# Mutating a helical minibinder against a tick salivary protein

The target, a salivary secreted protein from Ixodidae (possibly a single domain): MKVQAVHMLKMRQMYQVYKTSITNRDLKVNVTRGGIRNFDTAIHRVGDCVPALVAGNTSVSCTLSFDGILAELVTVTKGDNLLNIVKSVDVEALVYNTTGRLEITAAPNRPGFVRTLFVEGVNFDVRPGANLDLNEVRMNNFKTNIANFLREELYMNIYGNYQILLNHAAARMSFALS

The starting 76-residue minibinder: EDEDEDEDDEDEYKYMALAQSIQIDFLLKYLLYLYRREYIDDDDEEELEELEREFEELEREFRRDLDDLERRFGRR

A model of the two together, with the target as the first chain:
Amino acid sequence: MKVQAVHMLKMRQMYQVYKTSITNRDLKVNVTRGGIRNFDTAIHRVGDCVPALVAGNTSVSCTLSFDGILAELVTVTKGDNLLNIVKSVDVEALVYNTTGRLEITAAPNRPGFVRTLFVEGVNFDVRPGANLDLNEVRMNNFKTNIANFLREELYMNIYGNYQILLNHAAARMSFALS
Amino acid sequence: EDEDEDEDDEDEYKYMALAQSIQIDFLLKYLLYLYRREYIDDDDEEELEELEREFEELEREFRRDLDDLERRFGRR
Repeated sequence: MKVQAVHMLKMRQMYQVYKTSITNRDLKVNVTRGGIRNFDTAIHRVGDCVPALVAGNTSVSCTLSFDGILAELVTVTKGDNLLNIVKSVDVEALVYNTTGRLEITAAPNRPGFVRTLFVEGVNFDVRPGANLDLNEVRMNNFKTNIANFLREELYMNIYGNYQILLNHAAARMSFALS
Repeated sequence: EDEDEDEDDEDEYKYMALAQSIQIDFLLKYLLYLYRREYIDDDDEEELEELEREFEELEREFRRDLDDLERRFGRR
């Protein structure tokens, strides 16, 4: 399988109800299908790693970019206008301007492990389908709630299975500096 | 001041930074291999074989890149 192959990470379905300050009408949003693309091709090293020895242990500290991770959602929405029609709305969200830190440490002749992994605040450019009929205030609220949902999904993946697999991979590599 | 010593220290730092960068690039690719393997059905032999072939090529590239770096900096 080539690196260009798309690898879809499944996300949990979500149901959201938004209230607006204009009416007491709720916006109902069901995420019926969704996934994350480009996870395999987007996460990459930026610049050279910074080598160090800390009390005899190898320390490999690098900046990672998360830009280009693309979330794709299919939603079913109701309440975007007074017609109250149920709509299928596609939503894309692109991660941009987002970096993080990775630090691997290893004692001499010992397997490596992840000492630090974190993502600095994730920025999403949320792009709902044009058939979503919201005024500016409701649109901003919709985008913010989608971004918050996606941020939680991304954190759960990065700090969950991704970090576990990263540790497994690091344990099978040698990071000796000399 | 000893300029030869300063050049050796700078080369050592450059070597280490580049070697670690190669290692981290491979680590991320190895992680992607593990991640993709998790999503391939065990009985999809064609996709599993393709994944293994791609990963073996990545391992060869990784080893070659480290070897080339070691030779570039005179390390054997």

The binder's first helix lay across a largely hydrophobic site, formed by target strands (Pro51, Val60, Cys62, Leu102, Ile104) and a helix (Tyr162, Leu165, Leu166, Ala169). Two target loops bordered it, one carrying Asp40, Arg45 and Asp48, the other running from Met173 to the C-terminal Ser178.

All structures and binding outcomes here were computed, and none was measured experimentally.

## Along the target's C-terminal loop

Round 1 tested p.Gln23Lys. The binder's glutamine had hydrogen-bonded to the backbone of target Ser174 and rested against Phe175. Predicted binding improved, making this the best design so far. Lysine kept both contacts and also bonded to the backbone of target Ala176. Its flexible chain and positive tip probably suited the loop's exposed carbonyls.

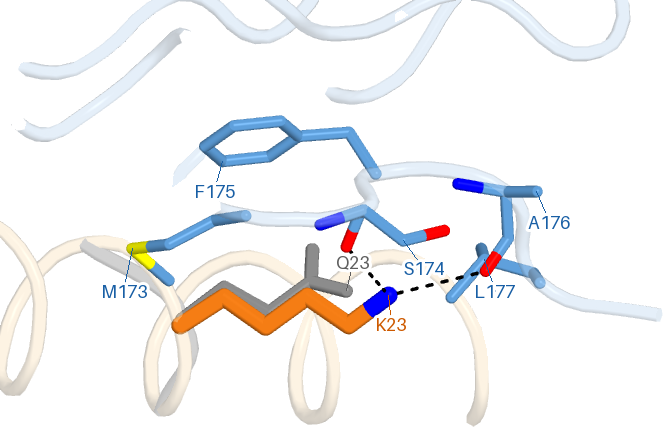
The p.Gln23Lys site beside target Ser174, Phe175 and Ala176, with the old side chain gray, the new one orange and target residues blue. The close-ups each come from a single predicted structure, whose polar contacts are dashed; the text counts only contacts that most of the models share.

Round 2 combined p.Tyr13Trp, p.Lys23Tyr and p.Arg75Tyr. Binder Tyr13 had touched target Pro51, Lys23 had bonded to the loop, and Arg75 had grazed its tip. The modelled interface deteriorated sharply, and the mutations were dropped. Trp13 still met Pro51, Tyr75 made no lasting contact, and Tyr23 lay against target Met173 and Phe175 without lysine's hydrogen bonds, a plausible but unisolated cause.

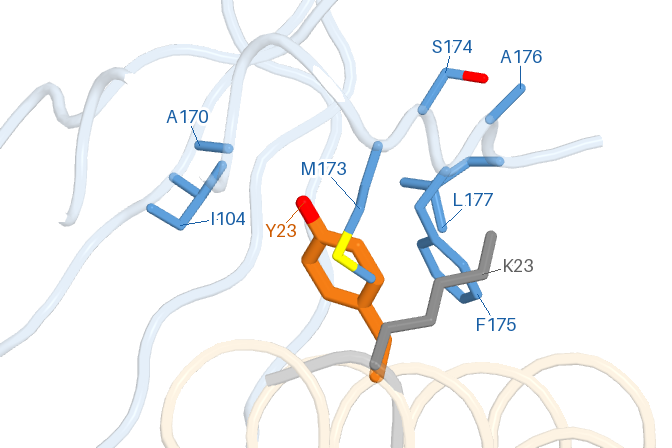
The p.Lys23Tyr site with target Met173, Ser174, Phe175 and Ala176.

Round 3 paired p.Met16Trp with p.Lys23His, replacing the methionine that touched target Pro51 and Leu177, and again the loop-bound lysine. The pair was predicted to weaken binding and was discarded. Trp16 exchanged Leu177 for target Ala52, while His23 only brushed the loop, perhaps too short to take over lysine's role.

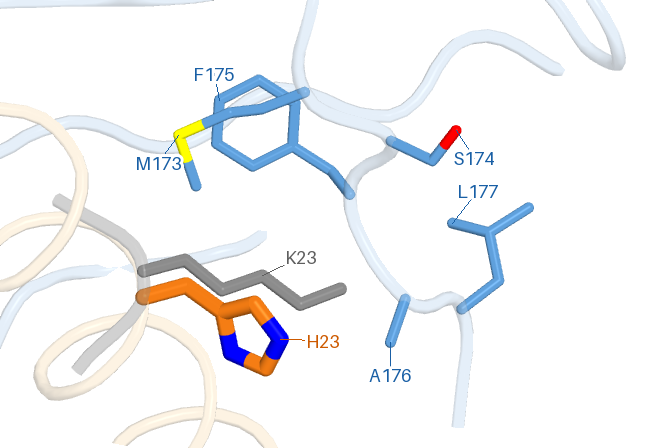
The p.Lys23His site with target Met173, Ser174 and Ala176.

Round 4 introduced p.Gln20Glu and p.Glu38Tyr. Binder Gln20 had contacted target Val60 and Leu177 and bonded to the Phe175 backbone; Glu38 had skimmed Asn161 and Leu165. Predicted binding was greatly reduced, so neither stayed. Glu20 retained only Val60, and Tyr38 found no stable partner. Placing a charge in hydrophobic surroundings at position 20 may have been costly.

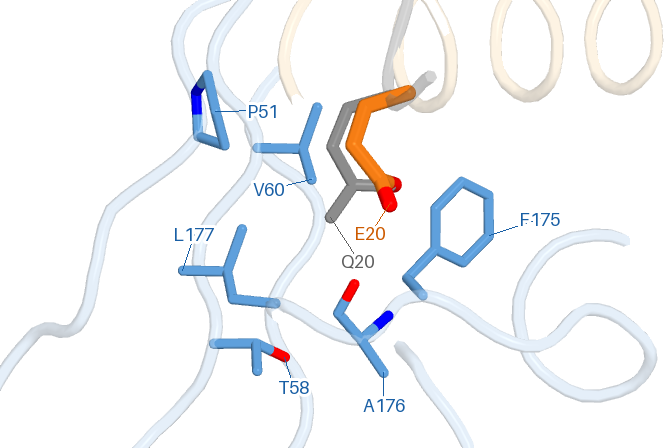
The p.Gln20Glu site with target Val60, Phe175 and Leu177.

Round 5 replaced the same glutamine through p.Gln20Phe, alongside p.Tyr35Phe and p.Tyr39Met. Those binder tyrosines had rested on target Leu165 and grazed Met8, respectively. The design was inferior by the score and was set aside. Phe20 added target Pro51, Phe35 added Met11 and Tyr162, and Met39 held no steady contact. Binder Lys23, however, lost Phe175 and Ala176, so disturbance at the loop may have outweighed the extra packing.

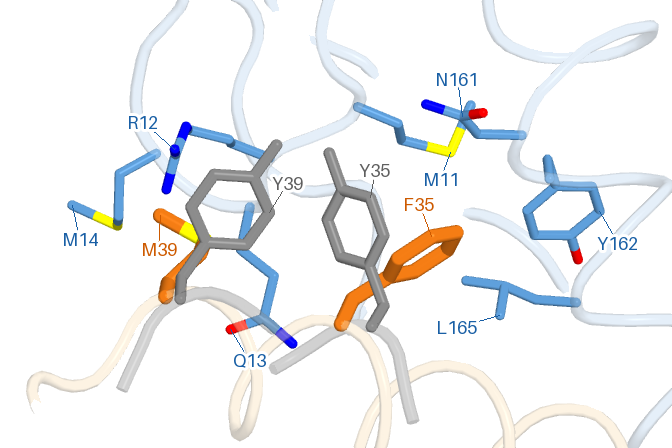
The p.Tyr35Phe and p.Tyr39Met sites with target Met11, Tyr162 and Leu165.

## The middle of the binding helix

Round 6 made p.Ser21Thr and p.Ile24Leu. Binder Ser21 had touched target Arg45 and bonded to the Cys49 backbone, while Ile24 had nestled among Cys49, Val60, Cys62 and Leu102. These conservative mutations were predicted to destabilize the complex severely and were rejected. Thr21 preserved serine's contacts, but Leu24 lost Val60 and Leu102 and touched Arg45 instead. The pocket seemed to prefer isoleucine's branching, although threonine could have contributed.

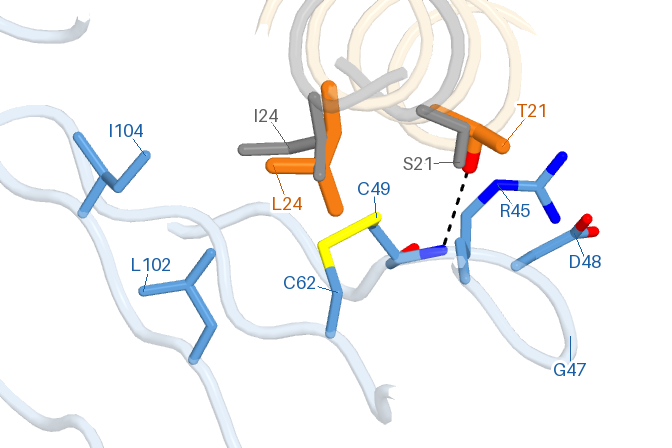
The p.Ile24Leu and p.Ser21Thr sites with target Arg45, Cys49, Cys62 and Leu102.

Round 7 brought together p.Met16Asn, p.Ser21Asn and p.Leu31Ala. Binder Met16 had lain on target Pro51 and Leu177, Ser21 against Arg45 and Cys49, and Leu31 on Tyr162, Leu165 and Leu166. The modelled interface improved, and this became the best design so far. Asn16 bonded to the backbone of target Ser178, Asn21 added a hydrogen bond to Asp48, and Ala31 kept both leucines. The amides may have anchored the helix at the site's polar edges, but no mutation was tested separately. Lys23 lost its Ala176 bond, which was evidently dispensable here.

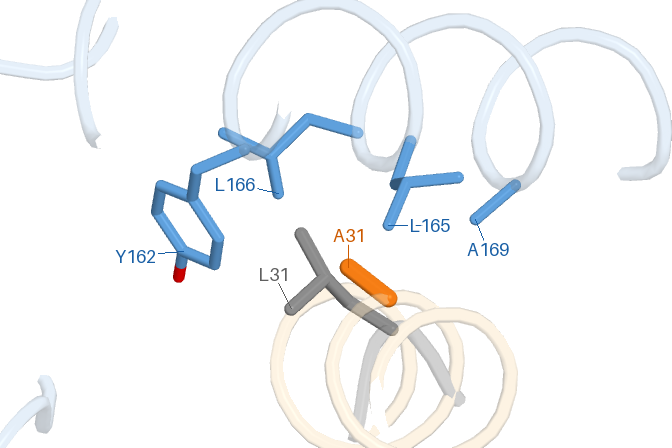
The p.Leu31Ala site with target Tyr162, Leu165 and Leu166.

In round 8 the mutations were p.Tyr15Arg, p.Asp25Pro and p.Leu34Val. Binder Tyr15 had touched target Ser178, Asp25 had formed a salt bridge with Arg45, and Leu34 had met Leu165. Predicted binding fell steeply, and all three were abandoned. Val34 kept its partner, but Arg15 lost hold and Pro25 scarcely reached Arg45. Proline cannot donate a backbone hydrogen bond, so distortion of the helix was a likely contributor.

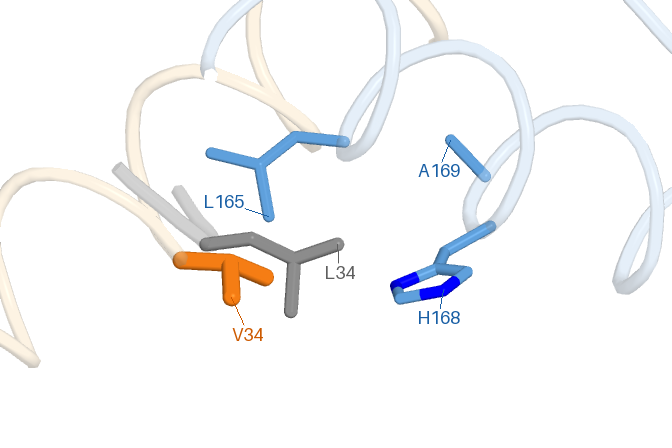
The p.Leu34Val site with target Leu165, His168 and Ala169.

Round 9 probed the salt bridge to target Arg45 alone, with p.Asp25Asn. Predicted binding was essentially unchanged, and aspartate stayed. Asparagine hydrogen-bonded to the same arginine, suggesting that a neutral polar partner sufficed.

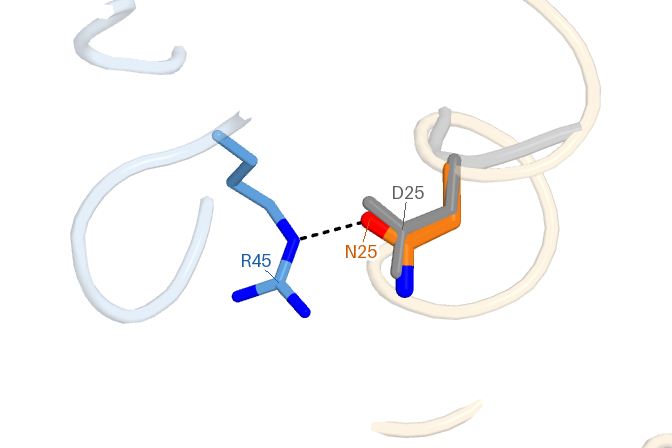
The p.Asp25Asn site with target Arg45.

Round 10 joined p.Gln20Ala to p.Leu32Met. Binder Gln20 had engaged target Val60, Phe175 and Leu177, and Leu32 had touched target Phe39 and Asp40. The pair was predicted to strengthen binding and was carried forward into the best design so far. Ala20 touched only Val60, while Met32 additionally reached target Tyr162. Binder Asn16 gained Pro51, and Ile24 regained Leu102, lost in round 7. Methionine's reach, the removal of a polar group from a hydrophobic patch, or both may have helped.

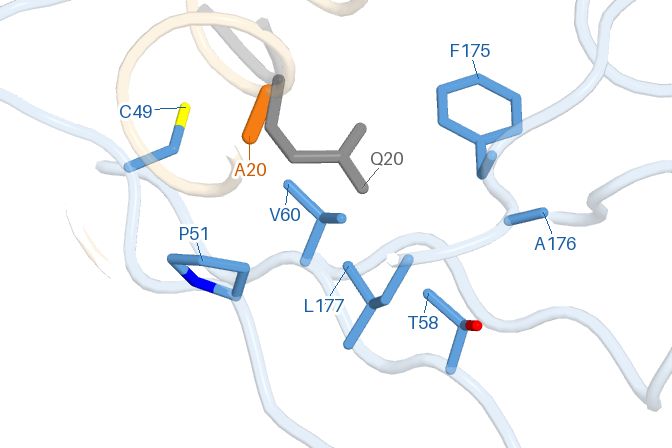
The p.Gln20Ala site with target Pro51, Val60, Phe175 and Leu177.

## The flanks of the interface

Round 11 applied p.Ala20Phe and p.Tyr35Gly to binder residues resting on target Val60 and Leu165, respectively. The result was about level by the score and was not kept. Phe20 spread over target Pro51, Thr58, Val60, Phe175 and Leu177, while Gly35 hardly met Leu165. Binder Asn16 lost Pro51 and Ile24 lost Leu102, so the ring may simply have traded contacts with its neighbors.

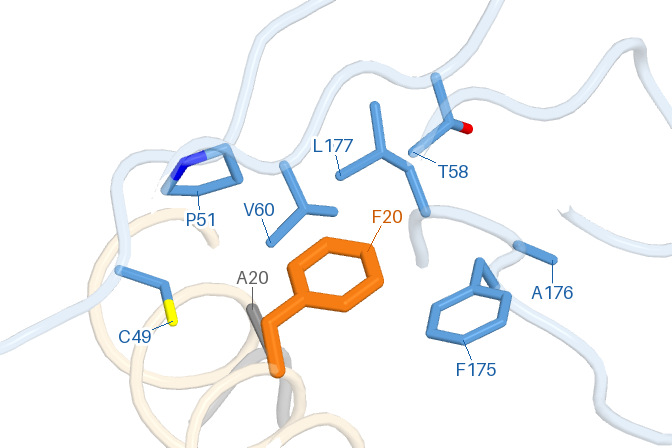
The p.Ala20Phe site with target Pro51, Thr58, Val60, Phe175 and Leu177.

Round 12 comprised p.Arg36Asn, p.Tyr39Phe and p.Asp41Tyr. Of these binder residues, only Arg36 had a steady partner, target Asp40. Predicted binding hardly moved, leaving the best design so far in place. Asn36 grazed target Ala5 and Asp40, Phe39 met target His7, and Tyr41 remained free. This end of the helix apparently contributed little.

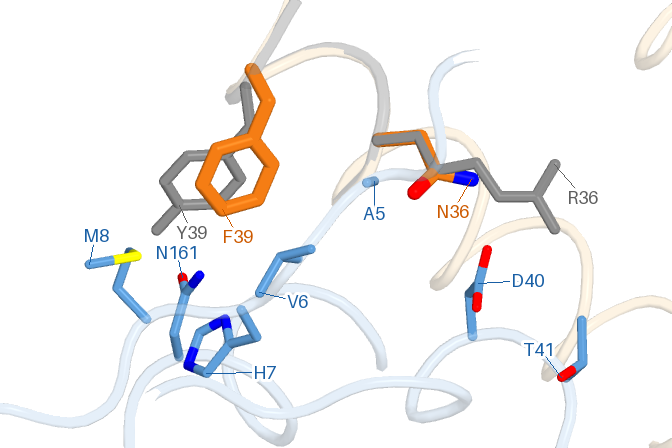
The p.Arg36Asn and p.Tyr39Phe sites with target Ala5, His7 and Asp40.

Round 13 tried p.Glu12Ser, p.Tyr35Asn and p.Ile40Gln. Binder Glu12 had touched target Ser178 and Tyr35 had touched Leu165; Ile40 had no regular partner. The modelled interface neither improved nor deteriorated appreciably, and none was adopted. Ser12 only brushed Ser178, Asn35 kept Leu165, and Gln40 stayed unengaged, as might be expected of peripheral positions.

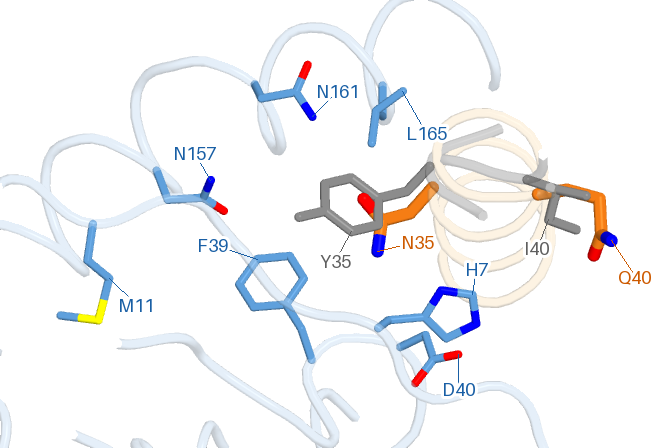
The p.Tyr35Asn and p.Ile40Gln sites with target Asn157, Asn161 and Leu165.

Round 14 coupled p.Tyr35Val, at the contact with target Leu165, to p.Phe62Tyr in the binder's second helix, where phenylalanine had grazed target Met173. Predicted binding held steady, and the pair was passed over. Both replacements kept those contacts, suggesting that Leu165 did not need an aromatic partner.

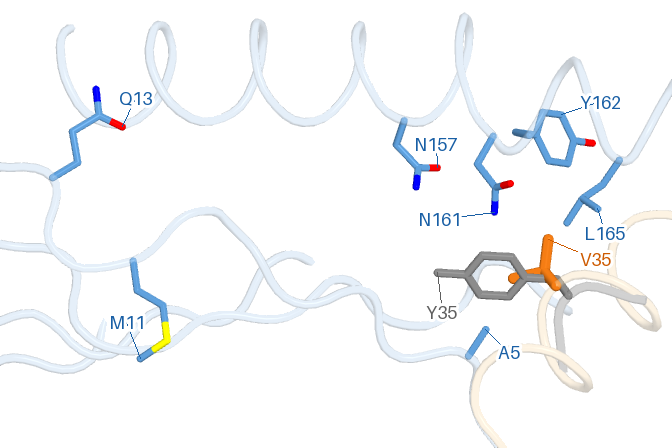
The p.Tyr35Val site with target Asn161, Tyr162 and Leu165.

Round 15 enlarged the binder alanines touching target Pro51 and Val60, through p.Ala17Val and p.Ala20Phe. The complex was predicted to be about equally stable, so the alanines remained. Val17 added target Asp48, and Phe20 repeated the gains and neighboring losses of round 11, which again may have cancelled out.

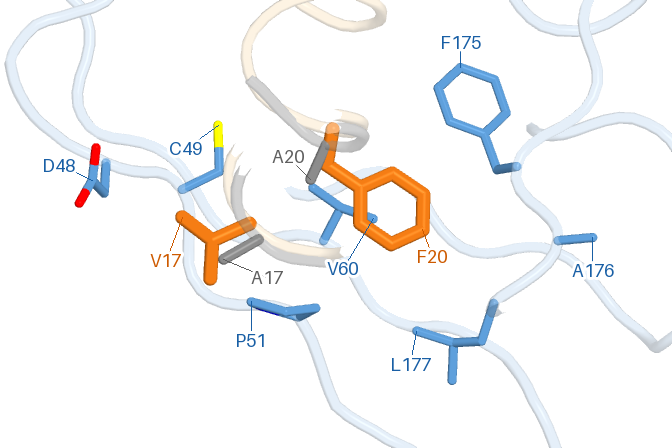
The p.Ala20Phe and p.Ala17Val sites with target Asp48, Pro51, Val60 and Phe175.

Round 16 tested p.Ala19Lys, at a binder position with no steady target contact. It left predicted binding much the same and was not retained. Lys19 skimmed target Ala176 and Leu177, probably too loosely to matter. Binder Lys23 recovered its Ala176 bond with no evident net benefit.

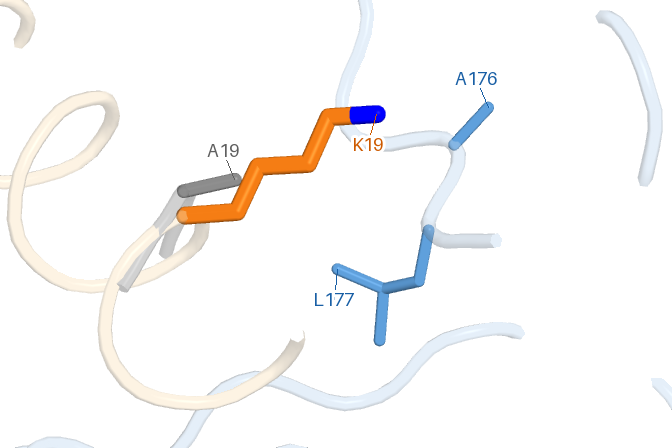
The p.Ala19Lys site with target Ala176 and Leu177.

Round 17 isolated p.Ala17Val, where alanine had rested on target Pro51. The score registered no clear difference, and alanine stayed. Valine kept Pro51 and again reached Asp48, but a charged residue presumably offered its methyl groups little.

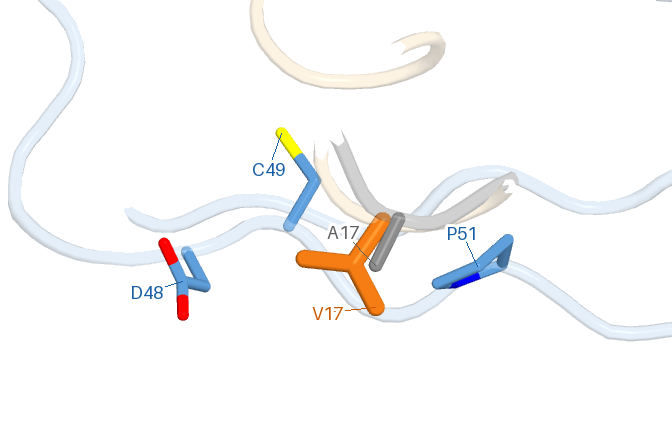
The p.Ala17Val site with target Asp48 and Pro51.

Round 18 made p.Tyr35Gly alone, removing the ring that lay on target Leu165. Predicted binding was effectively unchanged, and tyrosine was retained. Glycine made only glancing contact, implying that this side chain added little, and that round 11 had not concealed a large gain from Phe20.

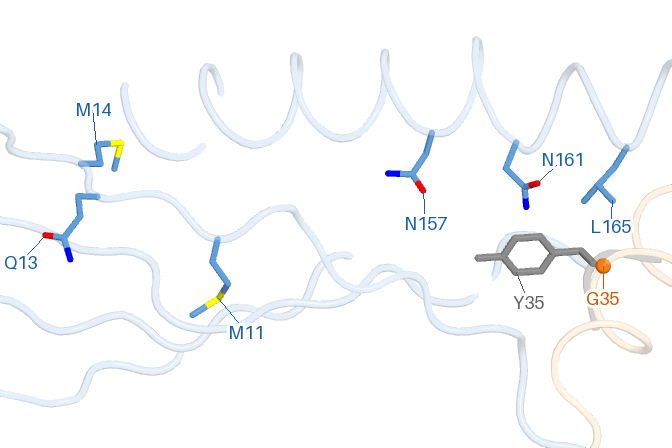
The p.Tyr35Gly site with target Asn161 and Leu165.

## The interface as a whole

The best design overall came from round 10 and carried p.Met16Asn, p.Gln20Ala, p.Ser21Asn, p.Gln23Lys, p.Leu31Ala and p.Leu32Met. It was far superior to the start by the score, with a confidently predicted interface.

Its sequence: EDEDEDEDDEDEYKYNALAANIKIDFLLKYAMYLYRREYIDDDDEEELEELEREFEELEREFRRDLDDLERRFGRR

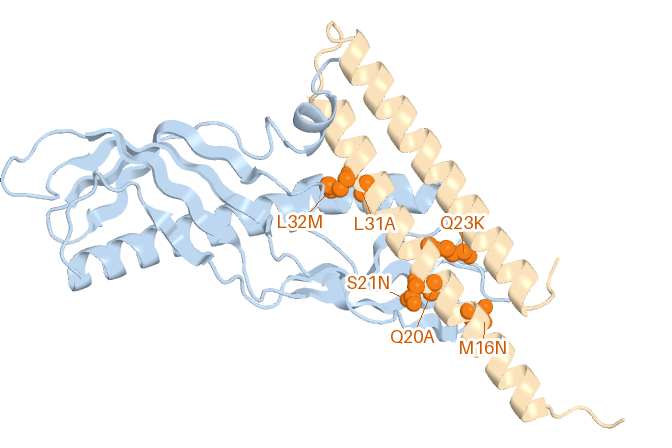
The final complex, with the target pale blue, the binder pale orange and side chains differing from the start shown as orange spheres.

The predictions favored an unbroken helix with a hydrophobic center. Binder Ile24 fitted among target Cys49, Val60, Cys62 and Leu102, while Leu27, never mutated, covered Ile104, Leu166, Ala169, Ala170 and Met173. Around them, the preferred design had small side chains at 20 and 31 and a flexible methionine at 32, reaching target Tyr162.

At the edges, the predictions favored hydrogen bonding: binder Lys23 to the target's Ser174 backbone, Asn16 to Ser178, Asn21 to Asp48 and Cys49, and aspartate or asparagine at 25 to Arg45. Of the adopted mutations, only Lys23 earned credit on its own. Position 35 was permissive, and extra bulk at 17, 19 or 20 brought no predicted gain.

The choices to avoid, each seen only in combination with other mutations, were a ring at 23, a negative charge at 20, leucine at 24 and proline at 25.